Candidate-by-candidate walkthrough: an antibody Fv against the plasmid stabilization system protein from Pirellulaceae

The target is the plasmid stabilization system protein from Pirellulaceae; the sequence used may be one domain of it.

Target sequence: MSRYLLSHSANANLDEIAGDASNAVAILEALHNTFQVLANHPGVGTLREDLLPGIRVFSPPRPANNYVIFFYPISGGIEVAAVIHGSRDWISMFTDGFRPKKS

Starting binder, an Fv with a heavy chain (HC) and a light chain (LC), each numbered sequentially from its own first residue: VH: QVQLQESGPGLVKPSETLSLTCTVSGGSILRMIYYWGWIRQPPGKGLEWIGSIDFIQSTNYNPSLKSRVTISVDTSKNQFSLKMNSMTAADTAVYYCARLKDPYMEIRPNGQNLVIDYWGQGTLVTVSS VL: QSALTQPPSVSGAPGQRVAISCTGSSANIGADNDVHWYQQLPRTAPKLLIYGNSDRASGVPDRFSGSQSGTSASLVITGLQPEDEADYFCQSWDDSLNAQVFGTGTKVTVL

Structure prediction before any mutation:
Amino acid sequence: MSRYLLSHSANANLDEIAGDASNAVAILEALHNTFQVLANHPGVGTLREDLLPGIRVFSPPRPANNYVIFFYPISGGIEVAAVIHGSRDWISMFTDGFRPKKS
Amino acid sequence: QVQLQESGPGLVKPSETLSLTCTVSGGSILRMIYYWGWIRQPPGKGLEWIGSIDFIQSTNYNPSLKSRVTISVDTSKNQFSLKMNSMTAADTAVYYCARLKDPYMEIRPNGQNLVIDYWGQGTLVTVSS
Amino acid sequence: QSALTQPPSVSGAPGQRVAISCTGSSANIGADNDVHWYQQLPRTAPKLLIYGNSDRASGVPDRFSGSQSGTSASLVITGLQPEDEADYFCQSWDDSLNAQVFGTGTKVTVL
Repeated sequence: MSRYLLSHSANANLDEIAGDASNAVAILEALHNTFQVLANHPGVGTLREDLLPGIRVFSPPRPANNYVIFFYPISGGIEVAAVIHGSRDWISMFTDGFRPKKS
Repeated sequence: QVQLQESGPGLVKPSETLSLTCTVSGGSILRMIYYWGWIRQPPGKGLEWIGSIDFIQSTNYNPSLKSRVTISVDTSKNQFSLKMNSMTAADTAVYYCARLKDPYMEIRPNGQNLVIDYWGQGTLVTVSS
Repeated sequence: QSALTQPPSVSGAPGQRVAISCTGSSANIGADNDVHWYQQLPRTAPKLLIYGNSDRASGVPDRFSGSQSGTSASLVITGLQPEDEADYFCQSWDDSLNAQVFGTGTKVTVL
């Protein structure tokens, strides 16, 4: 069965959501379910080589639809690289020391 | 700086239901990477897994106890709880609450590789007829 | 019977080496499920010592080491010290039981 790995950056993003969002439980559950879908079908995301080599992007459904998931396919699933609110300038975040964790 | 504290009665009559609560401080219970567990230890004996619950209320139970155990979470109080029905003298033990995680930040479909990184201090529950 | 078996006790003099085995099966350790180790000092809660077969938890001295081979794991204490007198438990996931399982426990006595 497929798995997903949370990078340290992605876990920090999820902690922010848990602390800040008024409907955090519902958002986190939607993200979890989406990560599981991506782990089983890693090619579903949009490839964004312009951001980082091999990175893929996916928009989760409601109630997490204001967030954007950044991930890499890995053996047996995915690595979630970041979860960023869609209103933020996430291009600069990719240039400011973002690093995927080991697979 | 996460701390786990068990609370509940220290004495339970045979056939009655044990109800314990674990209060989590220094960190939120609402985290995708954590699982919240209960383990018991009869006096002078080894450790026995009871079960766990995650942030979306998915549970895992020891099959030998499953018919009498319910674990639940209350995110508004940052607490999780154990109920165990039909207590007998054999259930006398120190009960620990615990936090579990994958030490490498992997989320798997089962409890594979989960480690207990924090334990509560334990609470003795005596079943006395 | 317990899914993970440990010797009931081991002993050694200060400075010596002791080893604690954790014998499992193809359903747990033999299924490539990691082994974790806990130290329980007298009258206290257990504390994480080793995770992922061989990685030391924060603050754990180098004299503690772990390994895994086949269906078994081992915890080794070198340079044994009086404060190492405790109960030690291994833990793994069991695929057949669909549950966490603990070893039977080993009391380490420092002579």

Every structure here, and every statement about binding, comes from computation; nothing was measured in a lab.

1. The first candidate carries one mutation, HC Ile107→Tyr, in CDR-H3. It comes out behind the starting design in the prediction. In the starting design, Ile107 makes a backbone hydrogen bond to target Tyr4 and rests its side chain on the same residue. The model does not settle on a reliable placement for Tyr107, so its new contacts can't be read. One possible reason is size: tyrosine is much bulkier than isoleucine and may not fit this loop as it stands. The starting design remains the running best.

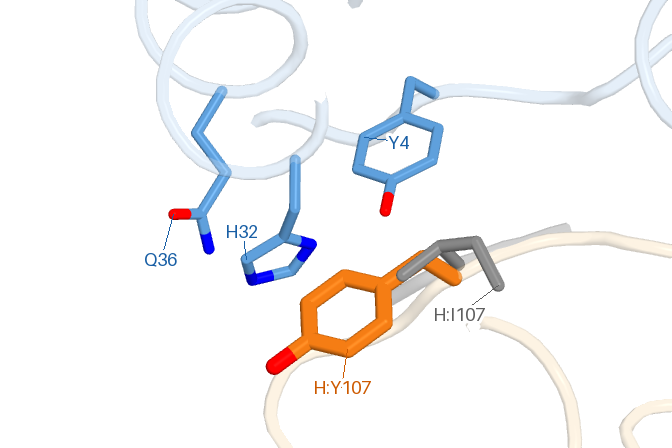
HC Ile107→Tyr near target Tyr4, His32 and Gln36, with the old side chain gray, the new one orange and the target's residues blue. Here and below, any dashes link polar atoms that lie close in one sampled model; the text follows the consensus of the predictions, so the two can differ.

2. Next is HC Pro109→Met, two positions further along CDR-H3. Predicted binding is weaker than for the running best, which stays unchanged. Pro109 sits against target Met1, at the very start of the target chain. Methionine is also nonpolar, so lost greasiness is an unlikely explanation. It is far more flexible than proline, though, and that may loosen the loop. The variant's own contacts are too uncertain to test the idea.

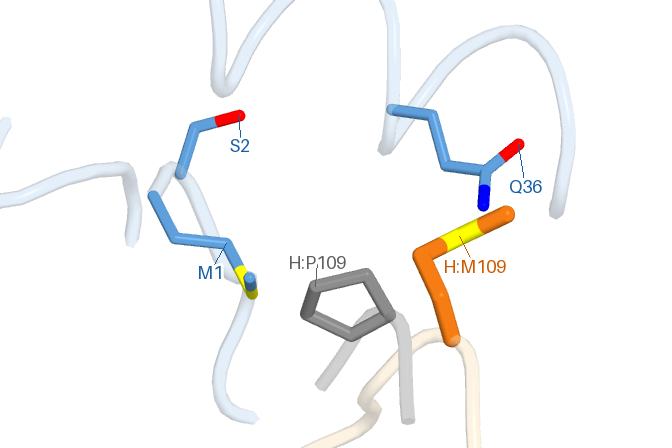
HC Pro109→Met near target Met1, Ser2 and Gln36.

3. This candidate combines HC Arg31→Ser + HC Met32→Trp + HC Met105→Gly. The prediction places it behind the running best, so none of the three is kept. Before the change, Arg31 forms a salt bridge with target Asp15, Met32 fills a pocket lined by Tyr4, Leu14, Leu28, His32 and Phe35, and Met105 touches Asn11 while its backbone hydrogen-bonds to Leu6. Serine has no charge to offer Asp15 and glycine has no side chain to pack, which probably hurts, but the trial can't divide the blame among the three mutations.

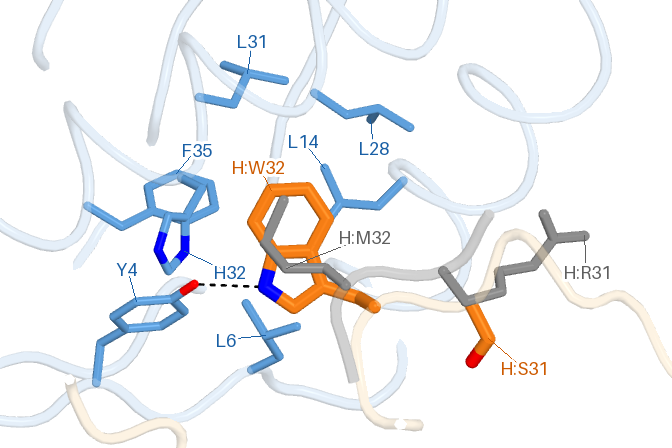
HC Met32→Trp and HC Arg31→Ser near target Tyr4, Leu6, Leu14, Leu28, Leu31, His32 and Phe35.

4. Another triple follows: HC Arg31→Lys + HC Phe55→Ile + HC Arg108→Glu. It also ranks behind the running best and is dropped. Lysine keeps the positive charge facing target Asp15, while isoleucine is smaller than the phenylalanine that covers Leu28, Glu29 and His32. Arg108 lies close to target Arg3, an unfavorable pairing of like charges that glutamate should in principle relieve. That apparent repair doesn't rescue the set. The smaller side chain at 55 may be part of the reason, but the mutations were never separated.

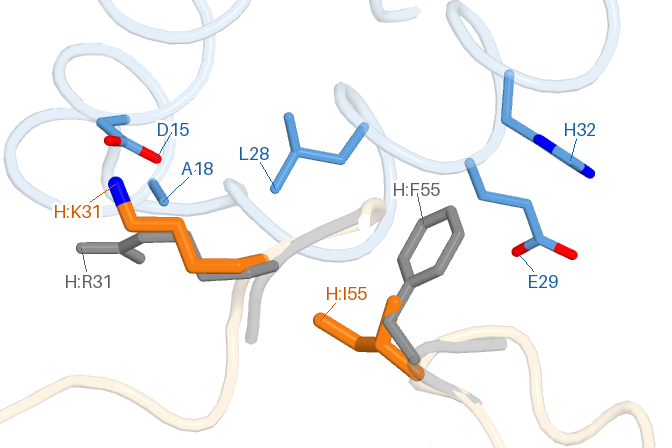
HC Phe55→Ile and HC Arg31→Lys, laid onto the earlier design's pose, near target Asp15, Ala18, Leu28, Glu29 and His32.

5. Now a single mutation in CDR-H1, HC Leu30→Ser. Predicted binding is weaker, and the running best stands. Leu30 lies on a nonpolar patch of the target made of Ala24, Val25 and Leu28. Serine is small and polar, so it likely gives up much of that hydrophobic contact without an obvious partner in return. This is a clean comparison, since nothing else differs.

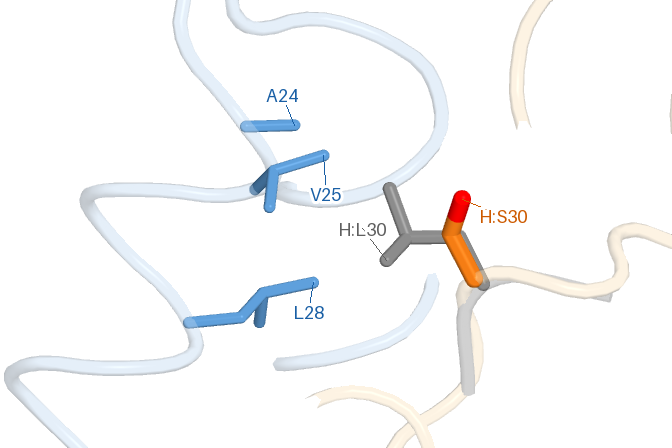
HC Leu30→Ser, laid onto the earlier design's pose, near target Ala24, Val25 and Leu28.

6. HC Met32→Phe tests the neighboring position by itself. The candidate falls behind the running best in the prediction and is not carried forward. Met32 touches target Tyr4, Leu14, Leu28, His32 and Phe35, more target residues than any other binder side chain at this stage. Phenylalanine is just as nonpolar, so the issue is more likely shape: a rigid ring may fit this pocket less well than methionine's flexible chain. The model gives no dependable pose to confirm that.

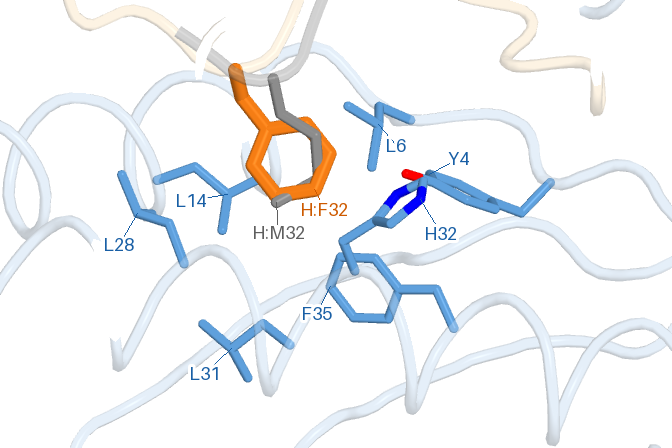
HC Met32→Phe near target Tyr4, Leu6, Leu14, Leu28, Leu31, His32 and Phe35.

7. The mutation here is HC Glu106→Met, in CDR-H3. It comes out ahead in the prediction and becomes the running best. Glu106 has a salt bridge with target Arg3 and touches Leu5. Met106 loses the charge pairing but lies against Arg3, Tyr4 and Leu5. The added nonpolar contact may more than repay the lost salt bridge, at least with this set of neighbors.

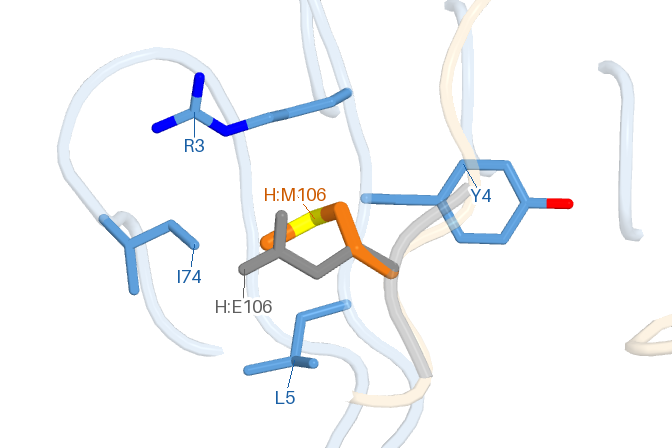
HC Glu106→Met near target Arg3, Tyr4, Leu5 and Ile74.

8. This candidate has HC Met106→Glu + HC Ile107→Tyr + LC Ala57→Pro. Predicted binding is far weaker, so Met106 and the rest of the running best stay. The first mutation undoes the previous gain, and the second brings back a tyrosine already disfavored on its own. LC Ala57 has no steady contact with the target, so any effect of proline there would have to be indirect. The size of the drop can't be pinned on one mutation.

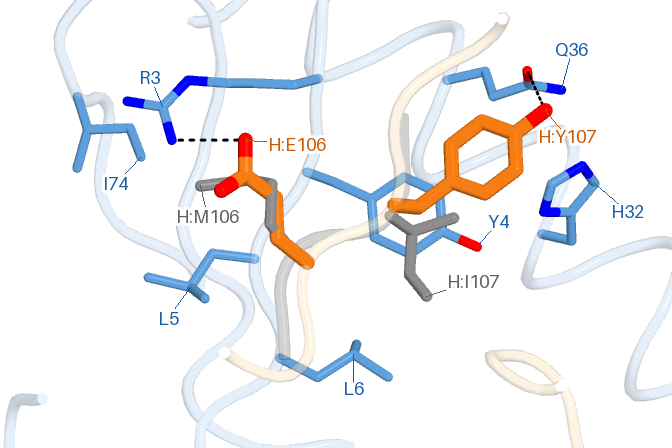
HC Ile107→Tyr and HC Met106→Glu near target Arg3, Tyr4, Leu5, Leu6, His32, Gln36 and Ile74.

9. Three CDR-H3 mutations come together: HC Lys101→Thr + HC Met105→Leu + HC Ile107→Tyr. The result is far behind the running best, and all three are discarded. Lys101 has no steady target contact. Met105 touches target Leu6, His8 and Asn11, and Ile107 touches Tyr4 and Leu6; both also hold backbone hydrogen bonds to the target. Leucine is a mild substitution for methionine, so the bulky Tyr107 is the likelier source of trouble, though this trial doesn't prove it.

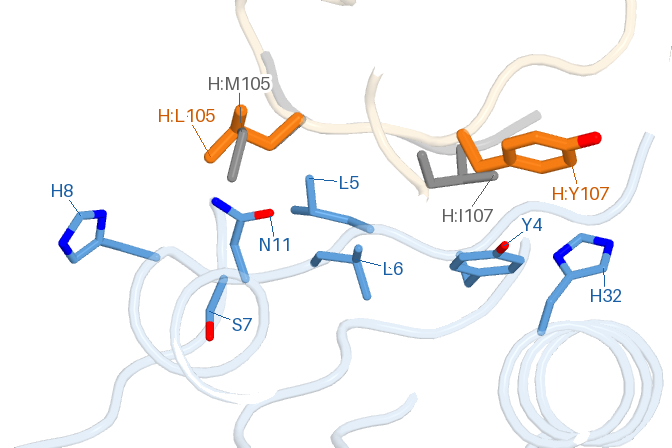
HC Met105→Leu and HC Ile107→Tyr near target Tyr4, Leu5, Leu6, Ser7, His8, Asn11 and His32.

10. The next set is HC Ile56→Glu + HC Arg108→Lys + HC Pro109→Val. Predicted binding is again far weaker, and the running best holds. Ile56 rests on target Glu29, so a glutamate there would put two negative charges near each other, a plausible penalty. Lys108 keeps the positive charge that already sits awkwardly near Arg3. Pro109 makes only slight contact with Ser2. How much each mutation contributes remains unknown.

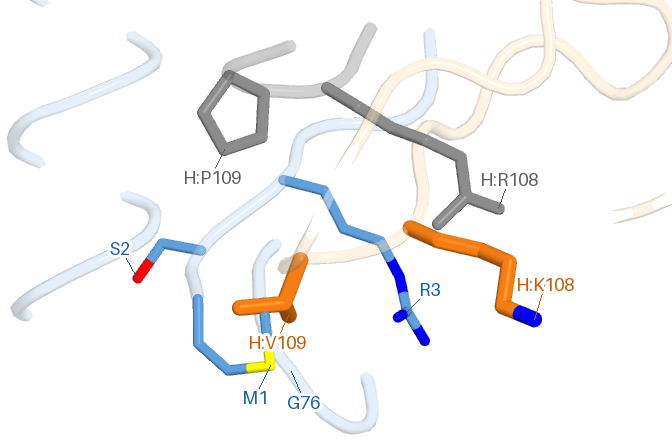
HC Arg108→Lys and HC Pro109→Val, laid onto the earlier design's pose, near target Met1, Ser2, Arg3 and Gly76.

11. This one is HC Tyr34→Asp + HC Met106→Glu + HC Ile107→Tyr. It comes out far ahead and becomes the running best. Glu106 regains the salt bridge with target Arg3 and still touches Leu5. Tyr107 keeps the backbone hydrogen bond to Tyr4 and now reaches His32 as well, while the like-charge clash between Arg108 and Arg3 disappears. Apart from Asp34, this is the same sequence as the first candidate, which lost. So Asp34 makes the difference in that setting, yet it has no steady target contact, and the contacts don't explain how it helps.

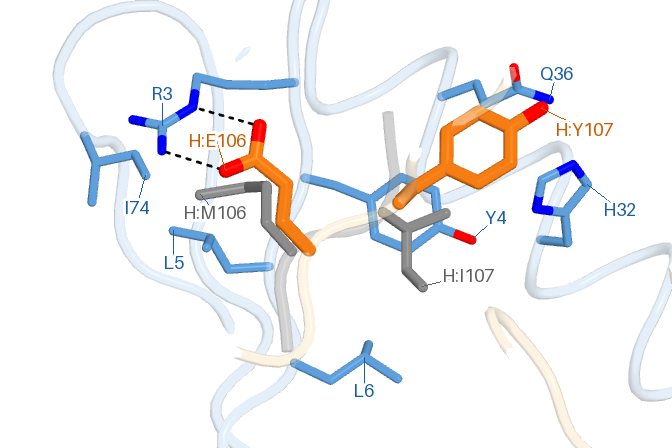
HC Ile107→Tyr and HC Met106→Glu near target Arg3, Tyr4, Leu5, Leu6, His32, Gln36 and Ile74.

12. HC Met105→Leu returns, this time alone. The prediction puts it ahead, and it is carried forward. The backbone hydrogen bond to target Leu6 survives. The side chain moves from touching Ser7, His8 and Asn11 to touching Leu6, His8 and Asn11, while Met32 loses its contact with Tyr4. Trading a polar neighbor for a nonpolar one suits leucine and may account for the gain.

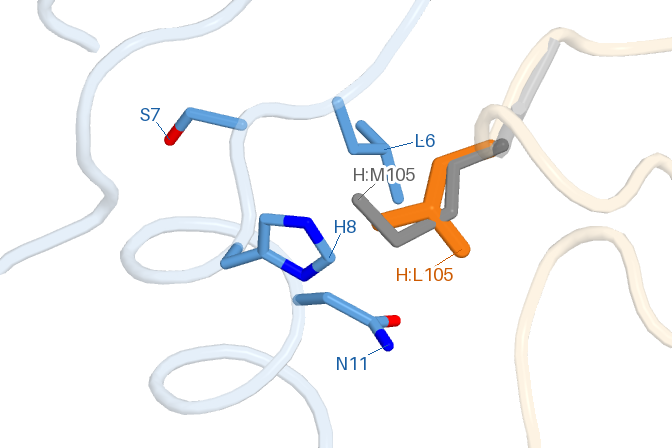
HC Met105→Leu near target Leu6, Ser7, His8 and Asn11.

13. Here the mutations are HC Ser58→Lys + HC Lys101→Thr + LC Gln100→His. Predicted binding is stronger, and the candidate becomes the running best. None of the three positions has a steady target contact before or after. Elsewhere, framework residue HC Thr75 gains contact with target Val25, while Leu30 loses Ala18. These small shifts don't clearly explain the improvement, and credit can't be assigned within the set.

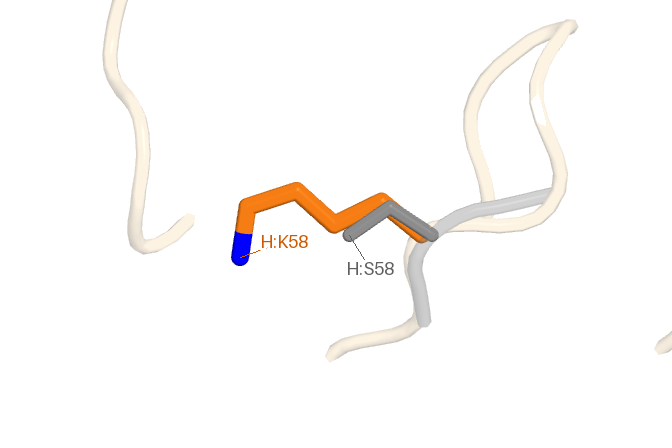
HC Ser58→Lys, with no target residue close enough to be drawn.

14. The mutations are HC Met32→Trp + HC Leu105→Gly + HC Glu106→Val. This candidate ranks far behind, and the running best is kept. Met32 was covering target Leu14, Leu28, Leu31, His32 and Phe35; Leu105 was packed on Leu6, His8 and Asn11; Glu106 was paired with Arg3. Glycine removes a packing side chain and valine removes a charge, so a loss is unsurprising, but the shares are unknown.

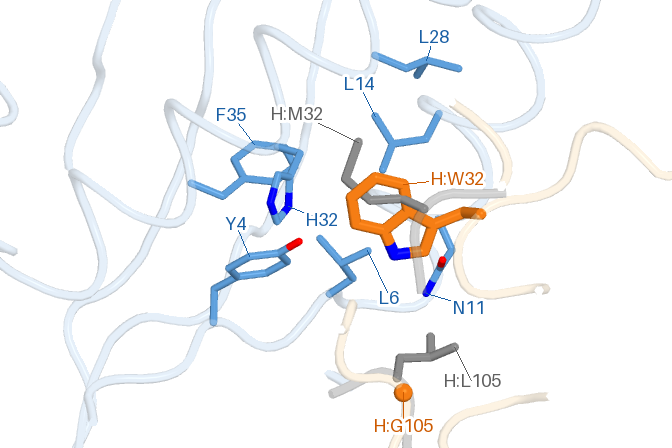
HC Met32→Trp and HC Leu105→Gly near target Tyr4, Leu6, Asn11, Leu14, Leu28, His32 and Phe35.

The overall best is the candidate from trial 13, predicted to bind far more strongly than the starting design. It differs from the start by HC Tyr34→Asp, Ser58→Lys, Lys101→Thr, Met105→Leu and Ile107→Tyr, plus LC Gln100→His.

Final binder: VH: QVQLQESGPGLVKPSETLSLTCTVSGGSILRMIDYWGWIRQPPGKGLEWIGSIDFIQKTNYNPSLKSRVTISVDTSKNQFSLKMNSMTAADTAVYYCARLTDPYLEYRPNGQNLVIDYWGQGTLVTVSS VL: QSALTQPPSVSGAPGQRVAISCTGSSANIGADNDVHWYQQLPRTAPKLLIYGNSDRASGVPDRFSGSQSGTSASLVITGLQPEDEADYFCQSWDDSLNAHVFGTGTKVTVL

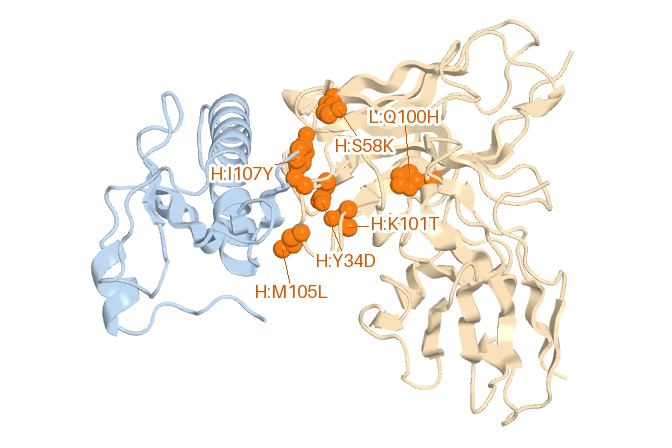
The whole final complex, with the target pale blue, the binder pale orange and the side chains that differ from the start as orange spheres.

What does this target want from a binder? The predictions favor a heavy-chain interface built on CDR-H1 and CDR-H3, with support from CDR-H2. At HC 32, keep the flexible, nonpolar methionine: phenylalanine loses alone, and tryptophan loses in both sets that include it. At HC 30, a nonpolar side chain is favored over serine. Arg31 offers a positive charge to target Asp15, and Phe55 and Ile56 cover Leu28 and Glu29, though replacements at these three positions were only tried in groups.

In CDR-H3, leucine is favored at 105, while glycine appears only in losing sets. Position 106 depends on its surroundings: methionine beats glutamate early on, yet the final design uses glutamate to pair with target Arg3. Tyrosine at 107 is favored only once Asp34 is present. Avoid swapping Pro109 for methionine, and be wary of a negative charge at 56, near target Glu29.

The broader lesson is that a mutation's predicted value depends on the sequence around it, so one that fails early can deserve a second try after its neighbors change.